Researcher: The target is an HPt domain-containing protein from an unclassified Mortierella: MDDEDEFSKNLVHNYFEQAQSAFDDMDAAMSSSDLAALSRLGHFLKGSSAQLGVLKVKASCEKLQYYGQGKDAQGQHSHISNEEAEKQIRILLVQMRREYDEAESYLRDFYREESPLSQE

The starting binder is a nanobody: QVQLQESGGGLVQAGGSLRLSCAASERIPRIEAIGWFRQAPGREREFLAQISRADGKTYYAESVKDRTTISRDNAKNTVYLEMNNLNADDTGIYFCAAAYELWVTEPELWGYWGQGTQVTVSS

Co-folded model of the target and the binder:
């Protein structure tokens, strides 16, 4: 077993833990209407997703980052209210959670197939 | 991949009842609500009813609450929609859906959707 395979498994397992924590924090930020926290969480999860090539989650995180900054989905300034930004973010989070769940399922199956003596 | 599967659609006489079932192919993590929508020809999807995954509390659209019941069978992992006293305006495609957030009624806030089952009410 080469070091490249072990590094990739560890990176993926760290990603799952980081993503779960980020989604929990996003829920908390939505409850407190903390748009700045949502932008920082989007930036964080975007980087983690890019590292693993999880491209749909990366793209959605970029939009979250922009909406949390008062920008539109393309990163341009917008005069929308905080309430409208929160509405857009609520819709975006539904898409992002589904995209993440699909990626997690794929990555777990991929590494379980390569690890025939899986403990759980 | 999560799939929601509706069953129980078909032709129903006016004044009759529909009973629809929704089964999930596997447990969906973090889902808080399972619910039903319908879409009449040429119309947007309309919220009908939802049930909380955690405690089974229910919420109904005002337009149908007098004749509609949503329920669940935990042993079968199935959610049901019953609607009585049907009329022609109830004709449409009925969708099962799941959401990460309770008590929302906007279709865009629901993350998982079934294929839909046709209900046609004849006079």
């Amino acid at each position: 077993m080469d070091d490249e395979d072990e590094f990739s498994k560890n990176l993926v397992h760290n990603y799952f833990e980081q993503a779960q924590s980020a989604f929990d924090d996003m829920d908390a930020a939505m409850s407190s209407s903390d748009l700045a926290a949502l932008s920082r969480l989007g930036h964080f999860l975007k980087g983690s997703s890019a590292q693993l090539g999880v491209l749909k989650v990366k793209a959605s995180c970029e939009k979250l980052q922009y909406y949390g900054q008062g920008k539109d989905a393309q990163g341009q300034h917008s005069h929308i209210s905080n309430e409208e930004a929160e509405k857009q973010i609520r819709i975006l989070l539904v898409q992002m959670r589904r995209e993440y769940d699909e990626a997690e399922s794929y990555l777990r199956d991929f590494y379980r197939e390569e690890s025939p003596l899986s403990q759980e | 991949q999560v799939q929601l599967q509706e069953s129980g659609g078909g032709l129903v006489q006016a004044g009759g009842s529909l009973r629809l079932s929704c089964a999930a192919s596997e447990r969906i993590p973090r889902i808080e609500a399972i619910g039903w929508f319908r879409q009449a020809p040429g119309r947007e999807r309309e919220f009908l009813a939802q049930i909380s995954r955690a405690d089974g509390k229910t919420y109904y659209a005002e337009s149908v609450k007098d004749r509609t019941t949503i329920s669940r069978d935990n042993a079968k992992n199935t959610v049901y929609l019953e609607m009585n006293n049907l009329n022609a305006d109830d004709t449409g495609i009925y969708f099962c859906a799941a959401a990460y957030e309770l008590w929302v009624t906007e279709p865009e806030l629901w993350g998982y959707w079934g294929q839909g089952t046709q209900v046609t009410v004849s006079s």

Where do they meet?

Modeller: On a helical surface of the target. The structures and binding effects here are all computed predictions rather than measurements, and numbering is sequential along each chain, with no antibody scheme.

In the binder's CDR1, Pro29 rests against target Asp101, while Arg30 forms a salt bridge with that aspartate and a hydrogen bond to target Gln20. In CDR3, Tyr100 lies against target Arg97 and hydrogen-bonds to target Asp101, and Glu101 pairs with target Arg90. Binder Glu108 touches target Ile91, and binder Leu109 covers target Arg90 and Ile91. Target Arg98 meets the binder's Tyr112 and hydrogen-bonds to its Gly111 backbone.

Researcher: Every swap is in the binder and is judged against the current lead, the best design so far. What does Leu109Trp do?

Modeller: Computed binding goes down sharply. Leucine fits against target Arg90 and Ile91, but with tryptophan the binder has no reliable placement. The double ring may be too large or the wrong shape for that spot.

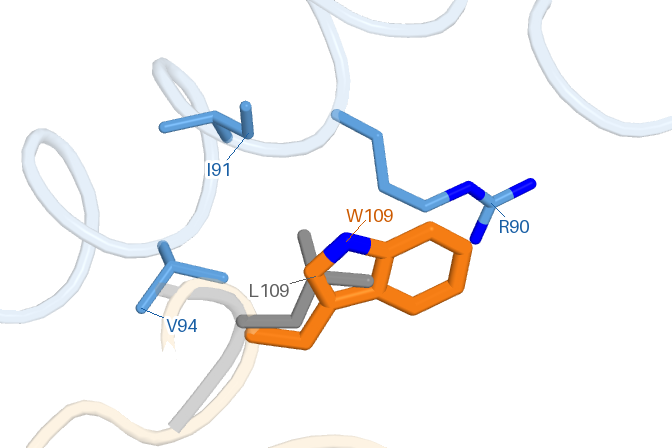
Leu109Trp beside target Arg90, Ile91 and Val94, with the old side chain gray, the new one orange and target residues blue. These views use one predicted model apiece and draw its polar contacts as dashes; only those that persist from model to model count as bonds in the text.

Researcher: What about Gly111Ile, also in CDR3?

Modeller: Predicted affinity falls a long way. Glycine's backbone hydrogen-bonds to target Arg98, whereas the isoleucine variant finds no convincing position. A branched side chain probably crowds a backbone that needs to approach closely.

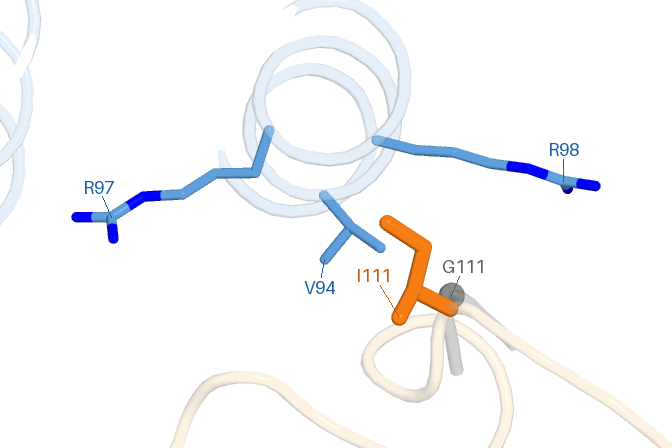
Gly111Ile with target Val94, Arg97 and Arg98.

Researcher: And Tyr100Met, Gly111Ser and Tyr112Arg together?

Modeller: Predicted binding is greatly reduced, and the arrangement of the complex becomes uncertain. The step removes the rings lying against target Arg97 and Arg98, along with the hydroxyl that bonds to target Asp101. It also puts a positive charge where the binder meets Arg98. Any of these could hurt, as could the serine.

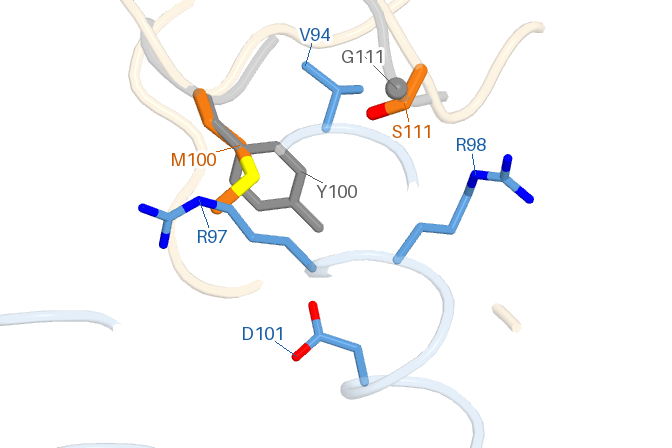
Tyr100Met and Gly111Ser, laid onto the earlier design's pose, with target Val94, Arg97, Arg98 and Asp101.

Researcher: How do Pro29Ser, Leu102Asp and Gly111Ala fare?

Modeller: Predicted affinity rises, and this becomes the current lead. Binder Ser29 gives up proline's contact with target Asp101, and binder position 102 has no lasting contact before or after. Ala111 keeps the backbone hydrogen bond to target Arg98, so a methyl group evidently fits. Alanine might steady the loop, but the contacts don't explain the gain or single out a swap.

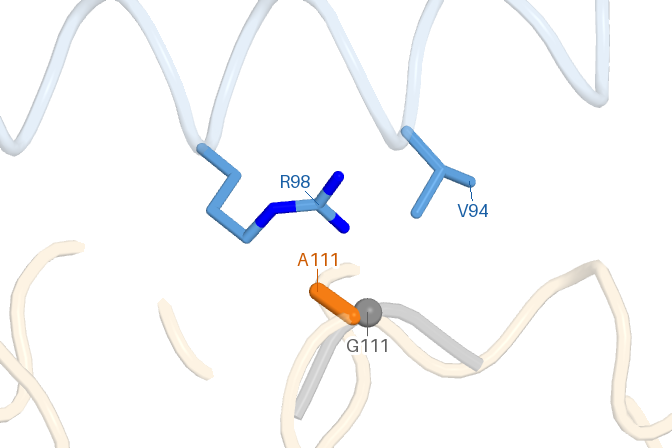
Gly111Ala with target Val94 and Arg98.

Researcher: From that design, what comes of Glu101Thr, Val104Leu and Leu109Val?

Modeller: Computed binding goes down heavily. Binder Thr101 loses the salt bridge to target Arg90 and only brushes Arg97, while Leu104 loses valine's faint touch on Arg90. The shorter Val109 still meets target Arg90 but no longer Ile91. Binder Ala111 gains contact with target Arg98, though the lost charge pair and hydrophobic cover probably outweigh that.

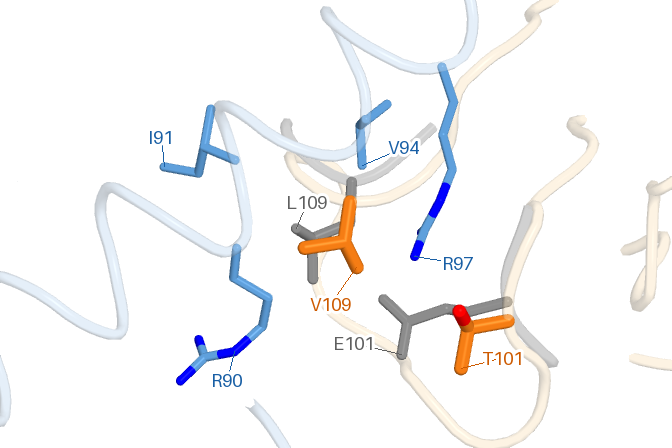
Leu109Val and Glu101Thr with target Arg90, Ile91, Val94 and Arg97.

Researcher: Suppose the swaps are Ser29Tyr, Ala111His and Tyr112Asp.

Modeller: Predicted binding is much reduced, with no trustworthy model of the complex. Binder Ser29 has no stable contact to lose, but Ala111 and Tyr112 both engage target Arg98. Aspartate might suit that arginine's charge, yet it lacks tyrosine's broad face, and histidine may crowd the backbone hydrogen bond. Their effects can't be separated.

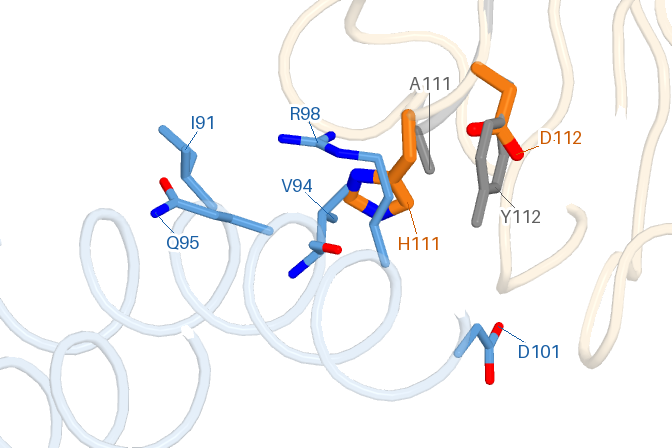
Ala111His and Tyr112Asp, laid onto the earlier design's pose, with target Ile91, Val94, Gln95, Arg98 and Asp101.

Researcher: What happens with Ser29Ala and Ala111Ile?

Modeller: There is a large fall in predicted affinity, and the binder has no dependable position. Ser29 is not holding the target, whereas Ala111 bonds through its backbone to target Arg98. Isoleucine at 111 has the same effect on its own, which makes it the likelier cause.

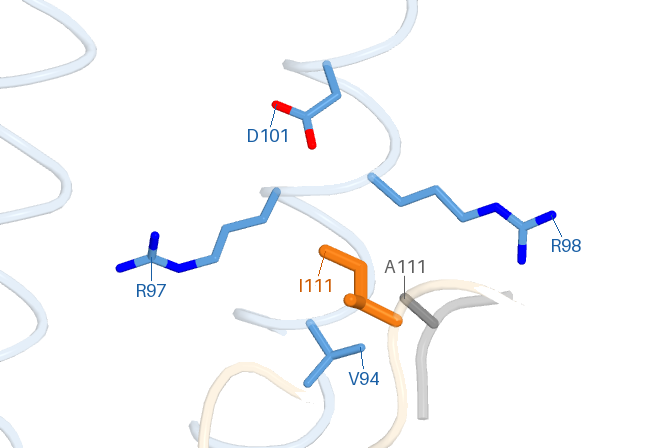
Ala111Ile with target Val94, Arg97, Arg98 and Asp101.

Researcher: How about Arg27Leu in CDR1, with Leu109Glu?

Modeller: Computed binding goes far down. Neither residue at binder position 27 keeps in contact with the target, though neighboring Ile28 now meets target Asp101. Glu109 only grazes target Arg90 and Val94, forms no salt bridge and gives up Ile91. A carboxylate is probably a poor replacement for leucine against this partly hydrophobic patch.

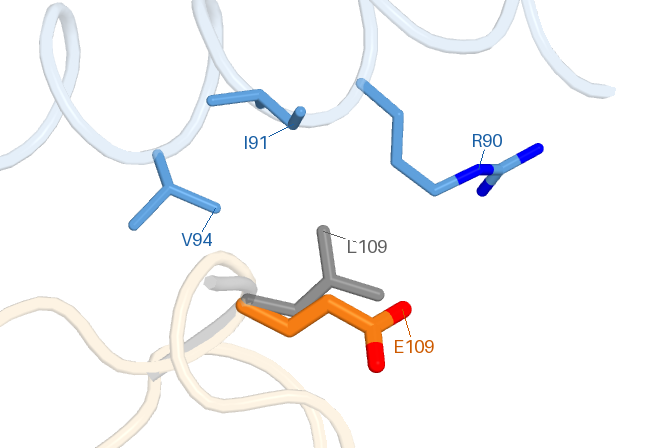
Leu109Glu with target Arg90, Ile91 and Val94.

Researcher: And Leu109Gln alone?

Modeller: Predicted binding is strongly reduced. Glutamine trades leucine's contacts with target Arg90 and Ile91 for a glancing one with Val94, and binder Glu101 loses its salt bridge to Arg90 too. Since glutamine is neutral, the problem seems to be lost nonpolar packing rather than simply charge.

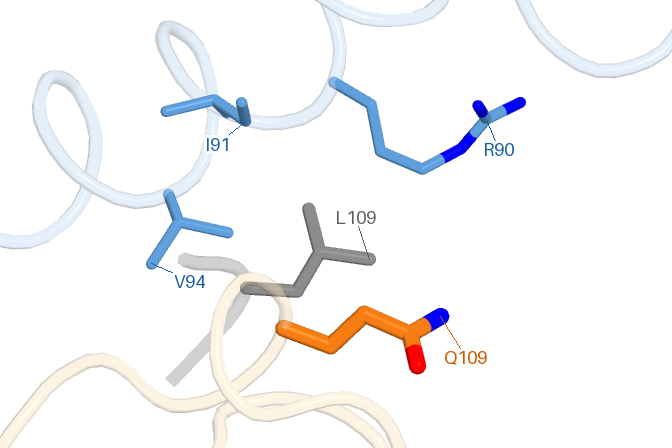
Leu109Gln with target Arg90, Ile91 and Val94.

Researcher: In CDR1, what do Ser29Trp and Arg30Lys do?

Modeller: Predicted affinity falls. In the current lead, neither binder Ser29 nor Arg30 stays in touch with the target. Trp29 now lies against target Gln20 and Asp101, and Lys30 forms a salt bridge with target Asp24. Those additions don't explain the decline, but they show that new contacts need not make a better design.

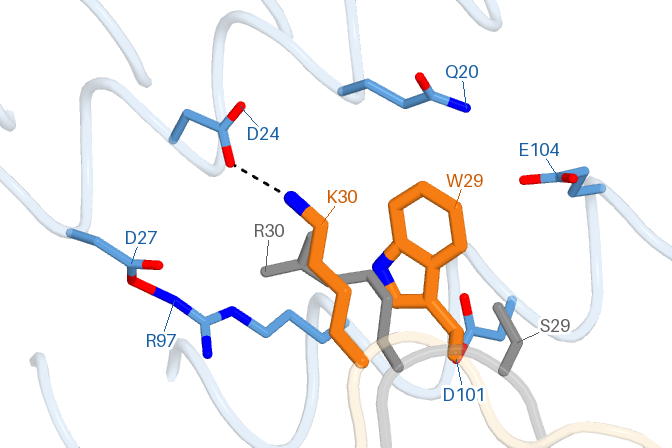
Arg30Lys and Ser29Trp with target Gln20, Asp24, Asp27, Arg97, Asp101 and Glu104.

Researcher: What about Ser29Asn, Arg30Phe and Tyr100Trp?

Modeller: Computed binding goes down steeply, and the binder's placement is unclear. The CDR1 residues have no firm contacts to lose. Binder Tyr100, however, nestles against target Arg97, Arg98 and Asp101, hydrogen-bonding to Asp101 and the Arg98 backbone. Replacing it is the main suspect, though this step doesn't isolate it.

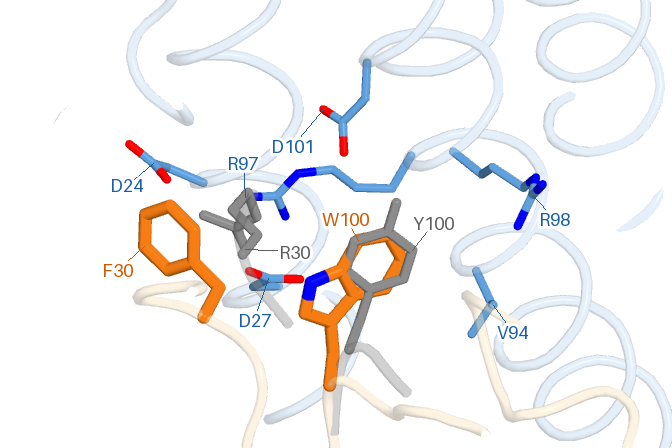
Tyr100Trp and Arg30Phe with target Asp24, Asp27, Val94, Arg97, Arg98 and Asp101.

Researcher: And Ala99Ser, Val104Thr and Trp110Tyr, all in CDR3?

Modeller: Predicted binding is reduced. Binder position 99 stays out of steady contact, Thr104 loses valine's light touch on target Arg90, and Tyr110 skims target Val94 just as tryptophan does. Such small differences don't account for the result, so the cause may lie within the loop.

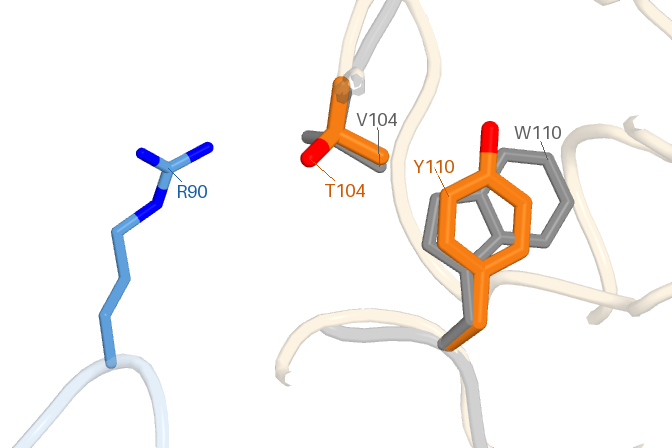
Trp110Tyr and Val104Thr with target Arg90.

Researcher: What is the effect of Val104Gly with Leu109Tyr?

Modeller: Computed binding goes up, making this the current lead. Tyr109 keeps leucine's contacts with target Arg90 and Ile91, while Gly104 gives up a marginal one with Arg90. The binder shifts, bringing its Trp103 against target Arg90 and Leu93. Binder Glu101 loses its salt bridge to Arg90 and ends up near target Asp27, a like charge.

The new packing plausibly outweighs that cost. Glycine may let the loop rearrange, and tyrosine's single ring may fit where tryptophan's double ring does not, but neither swap can take the credit alone.

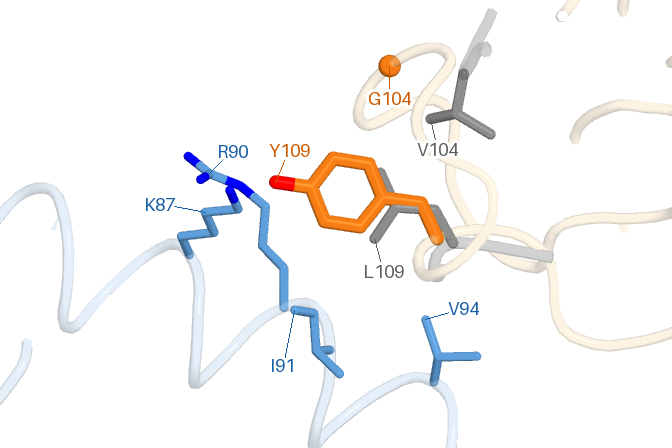
Leu109Tyr and Val104Gly with target Lys87, Arg90, Ile91 and Val94.

Researcher: On that design, what does Tyr100Trp do by itself?

Modeller: Predicted affinity falls sharply. Tyrosine here touches target Arg97, Arg98 and Asp101, and hydrogen-bonds to Asp101 and the Arg97 backbone. Tryptophan retains only the packing against Arg97. Binder Tyr112 picks up a hydrogen bond to target Asp101 but leaves Arg98, and binder Arg30 loses the salt bridge it has in the current lead with target Glu104. Tyrosine's shape and hydroxyl appear to organize this whole region.

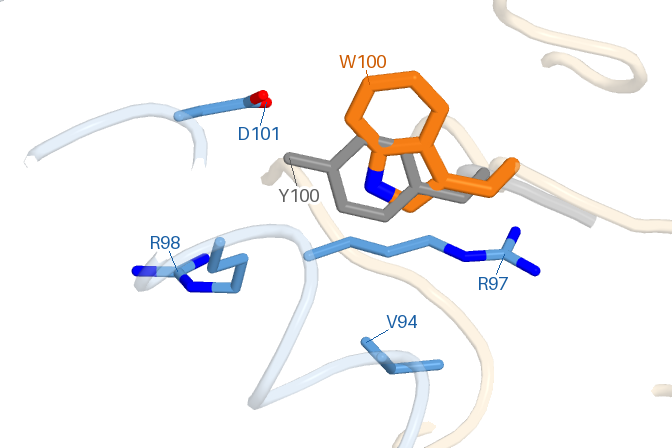
Tyr100Trp with target Val94, Arg97, Arg98 and Asp101.

Researcher: And Glu101Lys?

Modeller: Predicted binding is improved, so this becomes the current lead. Binder Glu101 sits against target Asp27, negative beside negative. Lysine keeps the contact and forms a salt bridge, so the gain most likely comes from turning repulsion into attraction. The useful charge depends on the pose, since this same position faces positive target Arg90 before the shift.

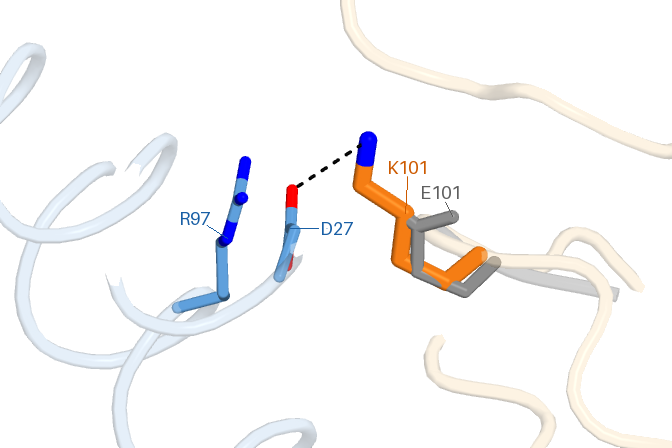
Binder Glu101Lys with target Asp27 and Arg97.

Researcher: With that lysine in place, how does Tyr109Asn fare?

Modeller: Computed binding goes down. In the current lead, the ring spans target Lys87, Arg90 and Ile91, whereas asparagine scarcely reaches Arg90 and Val94. Binder Glu106 also loses its salt bridge with target Lys87. A short polar side chain probably can't cover the isoleucine and the hydrocarbon stems of those basic residues.

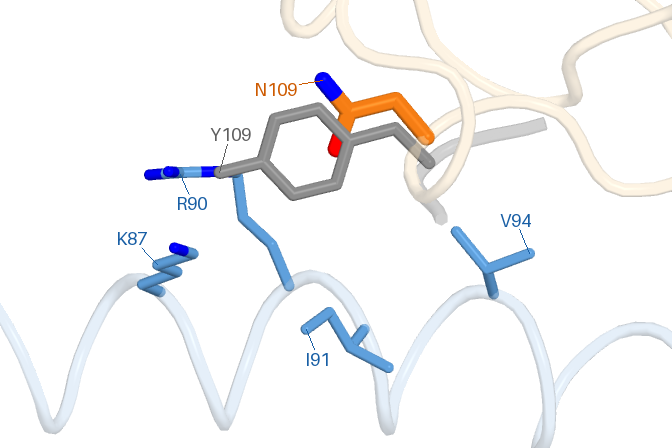
Tyr109Asn with target Lys87, Arg90, Ile91 and Val94.

Researcher: What about Tyr100Met, Tyr109Pro and Tyr112Leu?

Modeller: Predicted affinity falls drastically, leaving no credible binding arrangement. The step removes the rings that meet target Lys87, Arg90, Ile91, Arg97 and Arg98, plus Tyr100's hydroxyl. Proline may also distort the loop. Nonpolar character alone seems insufficient, although the individual costs are unknown.

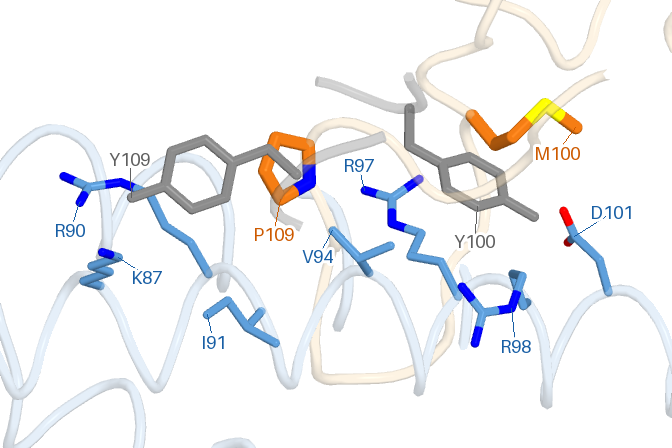
Tyr109Pro and Tyr100Met, laid onto the earlier design's pose, with target Lys87, Arg90, Ile91, Val94, Arg97, Arg98 and Asp101.

Researcher: Which design is best overall?

Modeller: The one carrying Pro29Ser, Glu101Lys, Leu102Asp, Val104Gly, Leu109Tyr and Gly111Ala: QVQLQESGGGLVQAGGSLRLSCAASERISRIEAIGWFRQAPGREREFLAQISRADGKTYYAESVKDRTTISRDNAKNTVYLEMNNLNADDTGIYFCAAAYKDWGTEPEYWAYWGQGTQVTVSS

Its predicted binding is greatly improved over the start, and its interface is modelled with confidence.

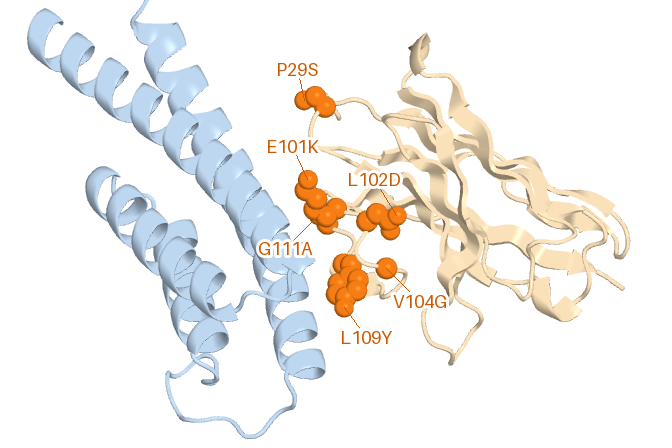
The whole final complex, with the target pale blue, the binder pale orange and side chains that differ from the start as orange spheres.

Researcher: So what does this target want from a binder?

Modeller: The predictions favor aromatic side chains in CDR3 laid along the target's basic and hydrophobic residues. Binder Tyr100 supplies both packing and hydrogen bonds around target Arg97, Arg98 and Asp101. Binder Tyr109 covers target Lys87, Arg90 and Ile91, with Glu108 also touching Ile91. Binder Trp103 meets target Arg90, Leu93 and Val94, and binder Tyr112 lies against target Arg98. Position 111 is best kept small, as alanine or glycine, with its backbone bonded to that arginine.

Around this core, the predictions favor complementary charges: binder Lys101 with target Asp27, binder Glu106 with target Lys87, and binder Arg30 with target Asp101 and Glu104. They argue against tryptophan at binder position 100 or 109, bulk at 111, replacing the packing at 109 with an amide or acid, and leaving a negative charge facing target Asp27.